# Reshaping a nanobody's interface with ArsD

The starting design is a 114-residue nanobody (VHH) modelled against ArsD, the arsenical resistance operon trans-acting repressor from Lactobacillales.

Target sequence: MINIIYYIKENDLPVFRSNEFEAFKVIHDKEYQKNYKLLKEIEFETIVQYVSEDNKNIKNKNVKVLLECNLDLLPIVTINEKIVCKKRILSLEELSELLDIGFSIQEDNL

Starting nanobody: QVQLVESGGGLVQAEGSLRLSCLVSGDIDSLIIMGWYRQAPGKQREFVARITFDDGTKYADSVRGRFTISKDNSKKTLYLQMGSLQPEDTAVYYCRLLDGGTYWGQGTQVTVSS

Here is the predicted structure of the unmutated complex.
Amino acid sequence: MINIIYYIKENDLPVFRSNEFEAFKVIHDKEYQKNYKLLKEIEFETIVQYVSEDNKNIKNKNVKVLLECNLDLLPIVTINEKIVCKKRILSLEELSELLDIGFSIQEDNL
Amino acid sequence: QVQLVESGGGLVQAEGSLRLSCLVSGDIDSLIIMGWYRQAPGKQREFVARITFDDGTKYADSVRGRFTISKDNSKKTLYLQMGSLQPEDTAVYYCRLLDGGTYWGQGTQVTVSS
Repeated sequence: MINIIYYIKENDLPVFRSNEFEAFKVIHDKEYQKNYKLLKEIEFETIVQYVSEDNKNIKNKNVKVLLECNLDLLPIVTINEKIVCKKRILSLEELSELLDIGFSIQEDNL
Repeated sequence: QVQLVESGGGLVQAEGSLRLSCLVSGDIDSLIIMGWYRQAPGKQREFVARITFDDGTKYADSVRGRFTISKDNSKKTLYLQMGSLQPEDTAVYYCRLLDGGTYWGQGTQVTVSS
């Protein structure tokens, strides 16, 4: 099981690059996750956790420590409890390499 | 601005060894995905090896068992230990960093003589 958790500041308007937003949509798609399991024989799961000054119920110790200093480090993404990026989300290319898959987008292969 | 600088290339005899280094400099968060590619004269650039943030590795079949990729996050440096070198390993070797976008180094020449 591969666990991907997106920590996003609640009520913030995060600026996503277009390839980051496309990757975000694809990996949160339940049908995509089902097909991944059939192809790779390994599951992955995506979770979005919204974070605010009033709601910091974070189980990941490393993320909790970082966000105690300030919430400006959001968004944060973890894979299997390890922080992989801060102040941005994963790009399509990064997810392709980390999940060992190709994403189908116009004119490019990953 | 991120820059990648390869070093450690050179001329070596068959069955010899070399260690390539790639120093990453500039404003960068983490070394999530780094790799080595190579390009021999008249050929397309081909994958050699890559390493992920959790030390997951992949190797091209042609180098598996002879090459070892590693990194040192504190020094922001990627390594390629190349052993049992053969003339077909002759190429320009490029460092690649994937961190939001793709960054390439200038390349370092490796020449293996028989």

All structures here are computed, and each outcome reflects a prediction about the interface, with no affinity measured. Residues are numbered sequentially along each chain, not by an antibody scheme.

The nanobody sets its three binding loops against a strand and a helix of the target. In CDR1, Ile32 rests on target Val84 and Leu98, and Ile33 lies along target Glu94, Glu97 and Leu98. In CDR2, Thr52 touches target Leu98, Phe53 covers target Lys82, Val84 and Leu98, and Lys58 forms a salt bridge with target Asp100.

In CDR3, Arg96 pairs with target Glu97, and the binder's own Leu98 lies across target Glu93, Glu94 and Glu97. Binder Asp99 pairs with target Arg88, while the backbone of Gly100 hydrogen-bonds to target Glu94.

Each variant is made from, and compared with, the best design so far, called the incumbent. Mutations are always in the binder.

## CDR3 and CDR2 along the target helix

The first variant has proline in place of Asp99 and asparagine in place of Gly100. The result is a large predicted loss. Asp99 had a salt bridge to target Arg88, despite sitting near the like charge of target Glu94, and Gly100 bonded to that glutamate through its backbone. The variant cannot be placed reliably on the target. Adding proline and removing glycine both restrict the backbone, which may distort the loop, but neither mutation can be blamed alone.

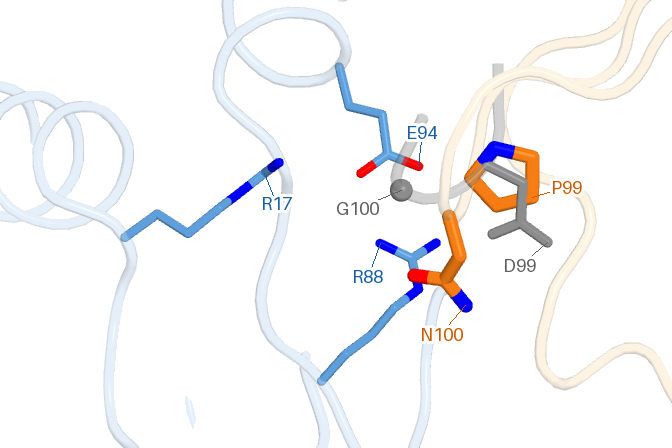
Proline in place of Asp99 and asparagine in place of Gly100, with old side chains gray, new ones orange, and target Arg17, Arg88 and Glu94 blue. Dashes in these pictures mark polar contacts in a single prediction; the text follows the consensus of the predictions, so the two can differ.

With arginine in place of Thr52, predicted binding is essentially unchanged. Threonine sits against target Leu98, whereas arginine only grazes it. Elsewhere, binder Asp29 gains contact with target Cys85, and binder Lys58 loses its salt bridge to target Asp100. These changes may offset one another, and the starting design remains the incumbent.

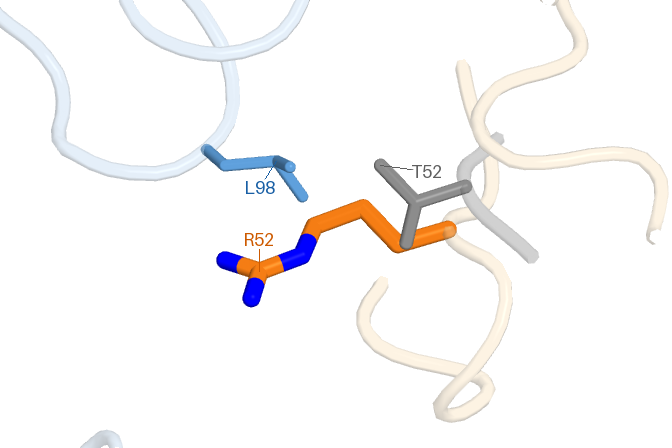
Arginine in place of Thr52, shown with target Leu98.

Phenylalanine in place of binder Leu98 sharply reduces predicted binding. Leucine fits against target Glu93, Glu94 and Glu97, whose side chains offer nonpolar carbon beneath their charged tips. With phenylalanine, no dependable binding arrangement emerges. A broad, rigid ring plausibly suits this patch of helix less well.

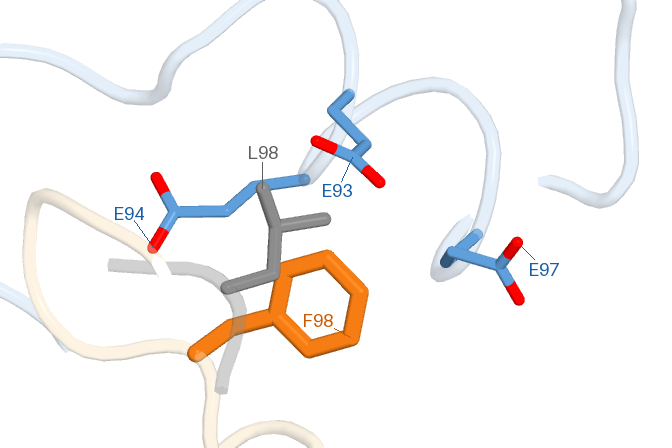
Phenylalanine in place of binder Leu98, beside target Glu93, Glu94 and Glu97.

Histidine in place of Gly100 leaves predicted binding about the same. The backbone hydrogen bond to target Glu94 survives, and the new side chain hydrogen-bonds to target Glu20 and leans on target Arg88. Extra contacts need not be a net benefit, since polar groups must give up bonds to water to make them. Glycine stays.

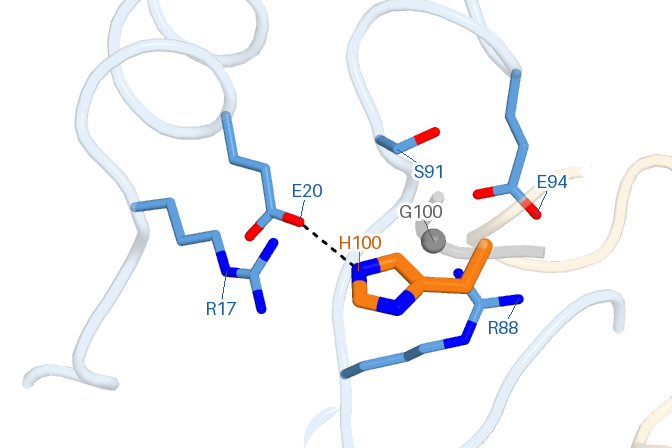
Histidine in place of Gly100, among target Arg17, Glu20, Arg88, Ser91 and Glu94.

Next comes glutamine in place of Gly100, with no clear predicted gain or loss. Like histidine, it reaches target Glu20 and Arg88, and its backbone bonds to target Ser91 as well as Glu94. The site evidently has room for a polar side chain, though the cost of ordering a flexible one may cancel its contribution. The mutation is not kept.

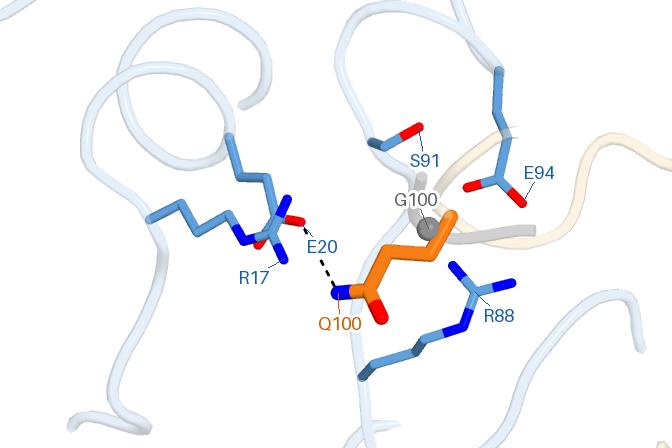
Glutamine in place of Gly100, among target Arg17, Glu20, Arg88, Ser91 and Glu94.

Combining arginine in place of Lys58 with serine in place of binder Leu98 brings a large predicted loss. The incumbent's salt bridge to target Asp100 and its packing on the helix glutamates give way to an uncertain placement. Arginine preserves the positive charge while serine removes most of leucine's nonpolar surface, so serine is the likelier cause, but this variant does not separate them.

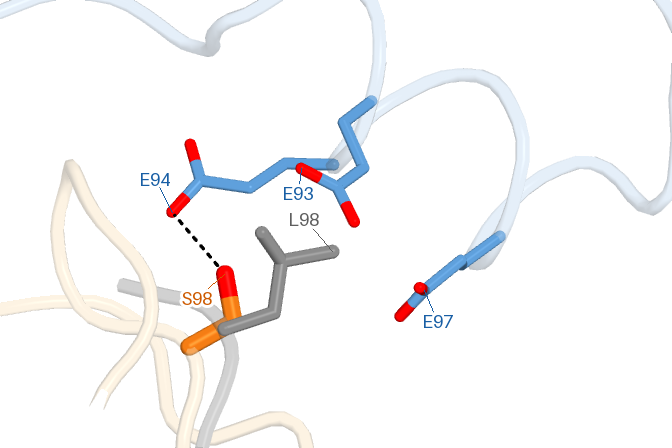
Serine in place of binder Leu98, beside target Glu93, Glu94 and Glu97.

## Around target Leu98, Val84 and Arg88

Arginine in place of Gly56 yields a predicted gain. Glycine made no lasting contact with the target, whereas arginine hydrogen-bonds to the backbone of target Leu98. Carbonyls near the end of a helix often lack partners, and a long, positive hydrogen-bond donor suits them. That bond may explain the gain, which comes even though binder Arg96 loses its salt bridge to target Glu97. This variant becomes the incumbent.

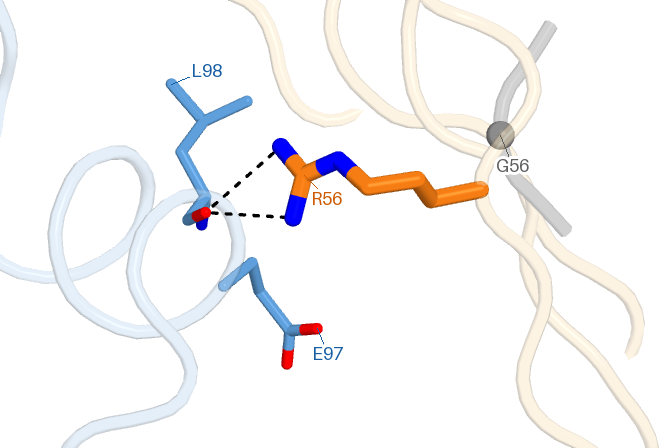
Arginine in place of Gly56, shown with target Glu97 and Leu98.

With tyrosine in place of Ile32, predicted binding is greatly reduced. Isoleucine nestles against target Val84 and Leu98, but tyrosine holds no consistent contact. Its long ring and polar hydroxyl probably fit poorly where a compact aliphatic group meets two nonpolar partners.

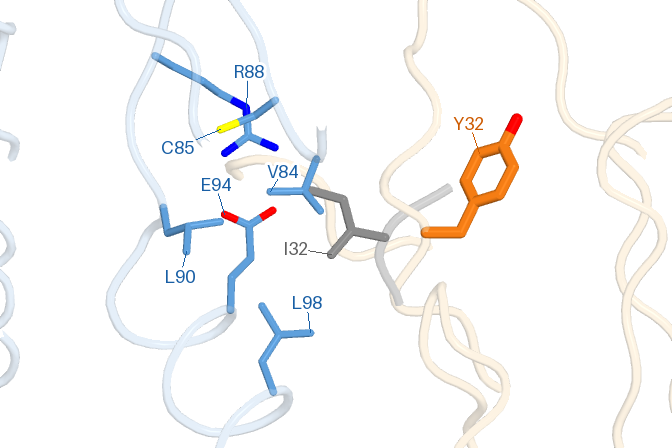
Tyrosine in place of Ile32, with target residues including Val84, Leu90, Glu94 and Leu98.

A variant with tyrosine in place of Gly100 shows a predicted loss. It retains the backbone bond to target Glu94, hydrogen-bonds to target Arg17 and Glu20, and lies against target Arg17, Arg88 and Ser91. Binder Ser30 also gains a bond to the backbone of target Ile83. Meanwhile, target Glu97 trades its salt bridge with binder Arg50, present in the incumbent, for one with binder Arg96. These contacts do not explain the loss.

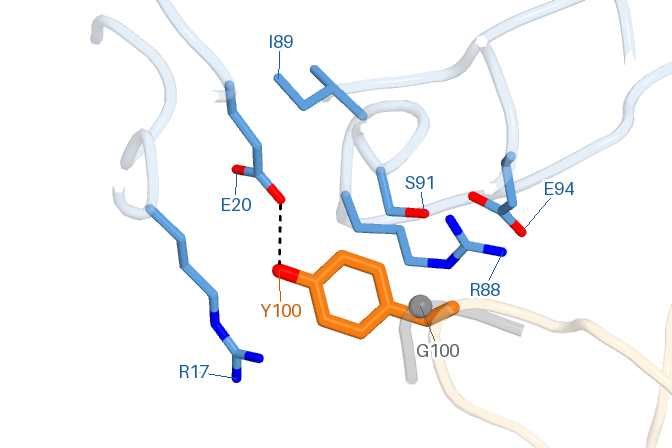
Tyrosine in place of Gly100, with target residues including Arg17, Glu20, Arg88, Ser91 and Glu94.

## The target strand and the CDR2 flank

Valine in place of Phe53, together with glutamine in place of Asp99, improves predicted binding. In the incumbent, Phe53 covers target Ile79, Lys82, Val84 and Leu98, of which valine keeps Ile79 and Lys82. Gln99 gives up the salt bridge to target Arg88, removes a negative charge near target Glu94, and hydrogen-bonds to the backbone of target Val84.

CDR1 changes its contacts too. Binder Asp29 now touches target Ile83, and Ser30 bonds to that residue's backbone through both its own backbone and its side chain. Binder Ile32 leaves target Leu98, Ile33 leaves target Glu94, and Arg50 loses its bridge to target Glu97. The nanobody appears to benefit from leaning toward the strand, although neither mutation can take the credit alone. Both join Arg56 in the new incumbent.

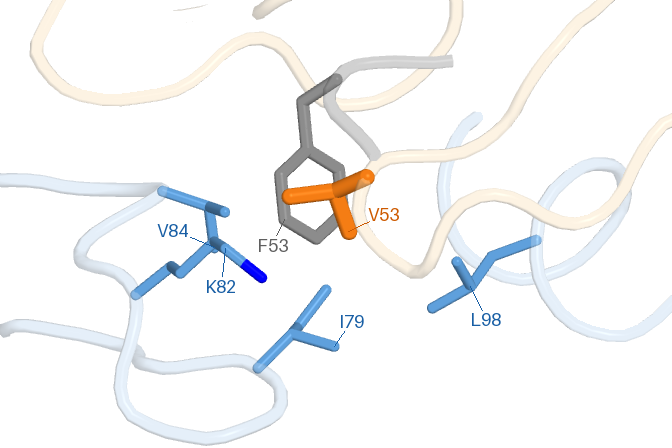
Valine in place of Phe53, shown with target Ile79, Lys82, Val84 and Leu98.

Putting tryptophan in place of Arg56 causes a large predicted loss. Both side chains touch target Ile42, but tryptophan lacks arginine's hydrogen bond to the backbone of target Leu98. Binder Val53 also loses contact with target Lys82. This suggests that arginine's polar tip supplies something that bulk alone cannot.

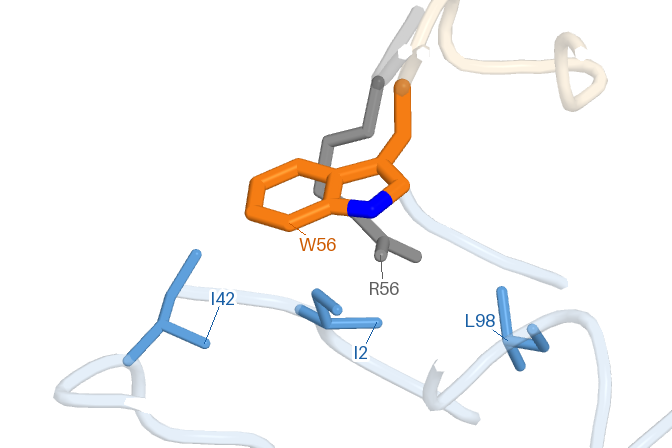
Tryptophan in place of Arg56, shown with target Ile2, Ile42 and Leu98.

For threonine in place of Ser30 plus proline in place of Arg56, predicted binding is strongly reduced. The original residues bond to the target backbone at Ile83 and Leu98, respectively, and the variant finds no convincing position. Proline cannot replace arginine as a donor, and threonine's extra methyl might crowd the strand. Either or both could be responsible.

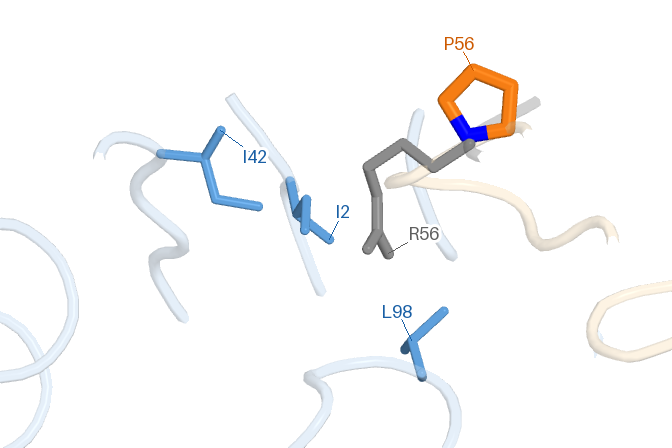
Proline in place of Arg56, with the variant laid onto the earlier design's pose near target Ile2, Ile42 and Leu98.

## CDR1 and its neighbours

Isoleucine in place of Asp27 produces a predicted gain. Aspartate only brushed target Lys86, and isoleucine has no persistent target contact, so direct packing does not account for it. Nearby, binder Asp29 gains contact with target Val84, and Ser30 with target Lys82. Ser30 loses its side-chain bond to target Ile83, and binder Val53 parts from target Lys82. The effect may be indirect, through the way CDR1 settles. Ile27 is carried forward in the new incumbent.

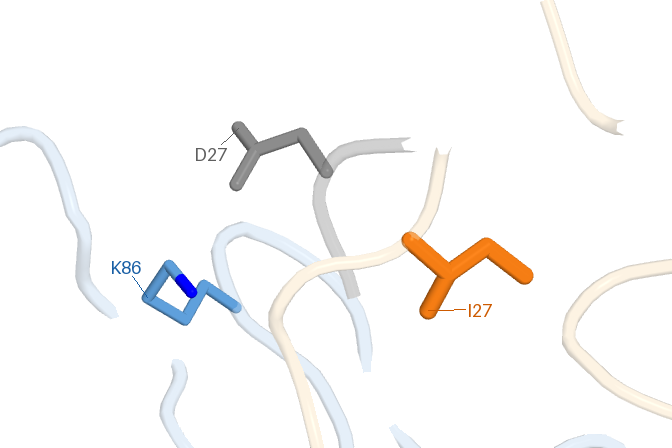
Isoleucine in place of Asp27, shown with target Lys86.

With leucine in place of Ile32, predicted binding holds about level. Leucine keeps the contacts with target Val84 and Glu94 and adds target Leu90, while binder Val53 regains target Lys82. An aliphatic side chain of the same size seems acceptable despite its different branching, but the incumbent keeps isoleucine.

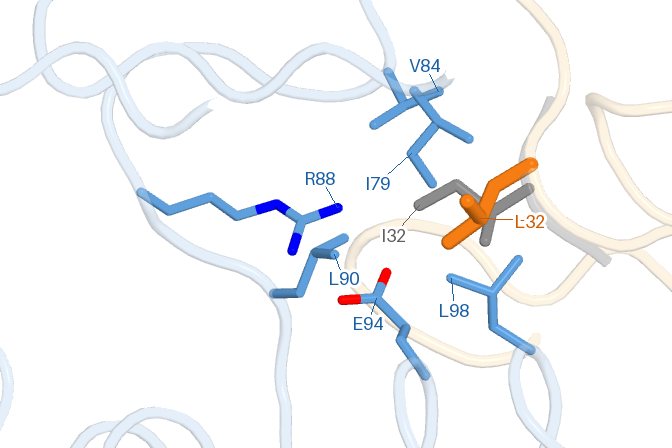
Leucine in place of Ile32, with target residues including Val84, Leu90 and Glu94.

## The helix glutamates and the Val84 patch

Tyrosine in place of binder Leu98 leads to a steep predicted loss. Where leucine spans target Glu93, Glu94 and Glu97, tyrosine meets only Glu97. Binder Ile33 picks up target Glu94, and Ser30 loses target Lys82. Taken with the phenylalanine variant, this suggests that an aromatic ring cannot reproduce leucine's fit on the helix.

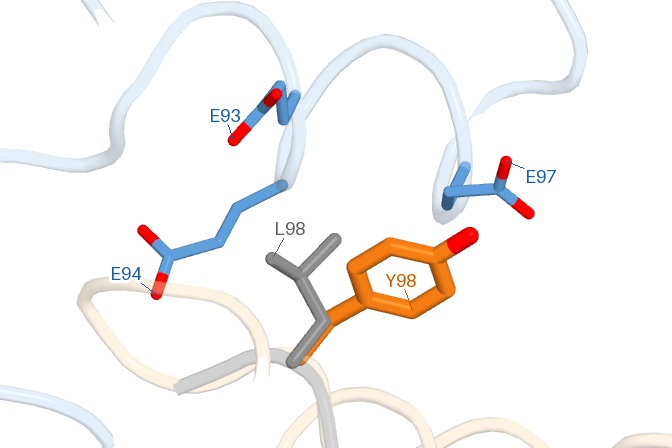
Tyrosine in place of binder Leu98, beside target Glu93, Glu94 and Glu97.

When leucine stands in place of Arg96, predicted binding is greatly reduced. In the current incumbent, Arg96 again forms a salt bridge with target Glu97. Leucine cannot do so, and the variant has no well-defined placement. Because an earlier variant improved while losing this bridge, the charge pair may be only part of the reason: arginine could also support the shape of CDR3.

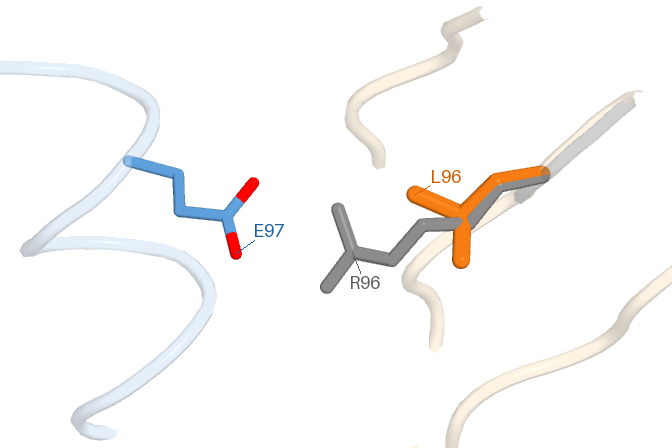
Leucine in place of Arg96, with the variant laid onto the earlier design's pose near target Glu97.

Another variant carries tryptophan in place of both Ile32 and Arg56, and the predicted loss is large. Ile32 touched target Val84 and Glu94, whereas Trp32 finds no stable partner. Arg56 touched target Ile2 and bonded to the backbone of target Leu98, whereas Trp56 rests on target Ile105.

The whole nanobody shifts. Its Asp29 leaves target Ile83, Val84 and Lys86 for a salt bridge with target Arg88, and its Arg50 pairs with target Glu97. Trp56 was already unfavorable alone in an earlier incumbent, so the share due to Trp32 is unclear.

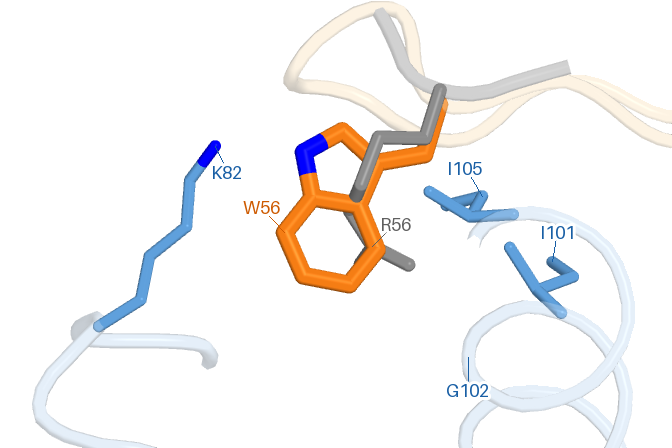
Tryptophan in place of Arg56, with the old binder laid onto the new pose near target Lys82, Ile101, Gly102 and Ile105.

Tyrosine in place of Ile32, now tried on the current incumbent, reduces predicted binding severely. Isoleucine sat against target Val84 and Glu94, and with tyrosine the complex has no trustworthy arrangement. Seeing the same outcome in two backgrounds strengthens the inference that this site needs a compact, nonpolar side chain.

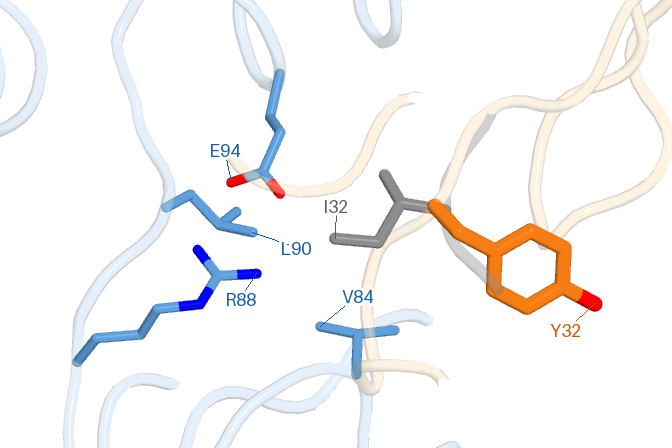
Tyrosine in place of Ile32, with the variant laid onto the earlier design's pose near target Val84, Arg88, Leu90 and Glu94.

## The whole interface

The best design has isoleucine in place of Asp27, valine in place of Phe53, arginine in place of Gly56 and glutamine in place of Asp99. Its predicted binding is greatly improved over the start, and its interface is modelled with confidence.

Final nanobody: QVQLVESGGGLVQAEGSLRLSCLVSGIIDSLIIMGWYRQAPGKQREFVARITVDDRTKYADSVRGRFTISKDNSKKTLYLQMGSLQPEDTAVYYCRLLQGGTYWGQGTQVTVSS

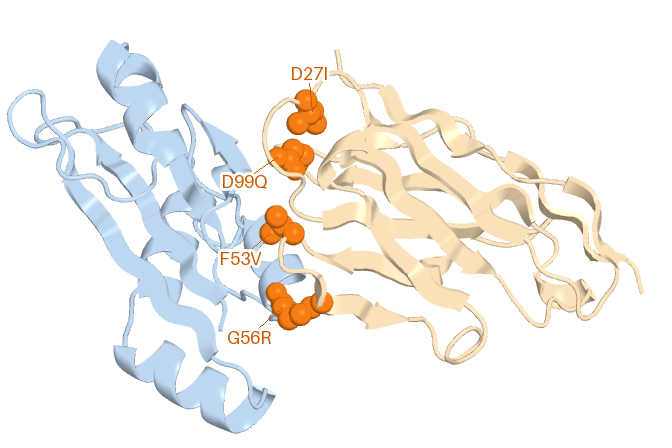
The final complex, with the target pale blue, the binder pale orange, and side chains that differ from the start as orange spheres.

Along the target's acidic helix, the predictions favor a binder with Leu98 lying across the glutamates and Arg96 available to target Glu97. Toward the helix end, they favor a long, positive donor at binder position 56, where arginine reaches the backbone of target Leu98. Binder Ile33 and Thr52 pack against that leucine and Lys58 pairs with target Asp100, though none of these three is shown to be essential.

Beside target Val84, the predictions favor isoleucine or leucine at binder position 32. Binder Val53 and Gln99 are favored as a pair, supplying a small nonpolar group and a neutral partner for the strand's backbone. Binder Ser30 adds a backbone bond to target Ile83, and Asp29 a salt bridge to target Lys86. Isoleucine is preferred to aspartate at binder position 27, apparently for indirect reasons.

The predictions argue against aromatic residues at binder positions 32, 56 and 98, and against leucine at 96. Proline at 56 or 99 and serine at 98 are suspect, but appear only in paired mutations. Binder position 100 can remain glycine: histidine and glutamine add contacts without a predicted gain, and tyrosine adds them at a predicted loss.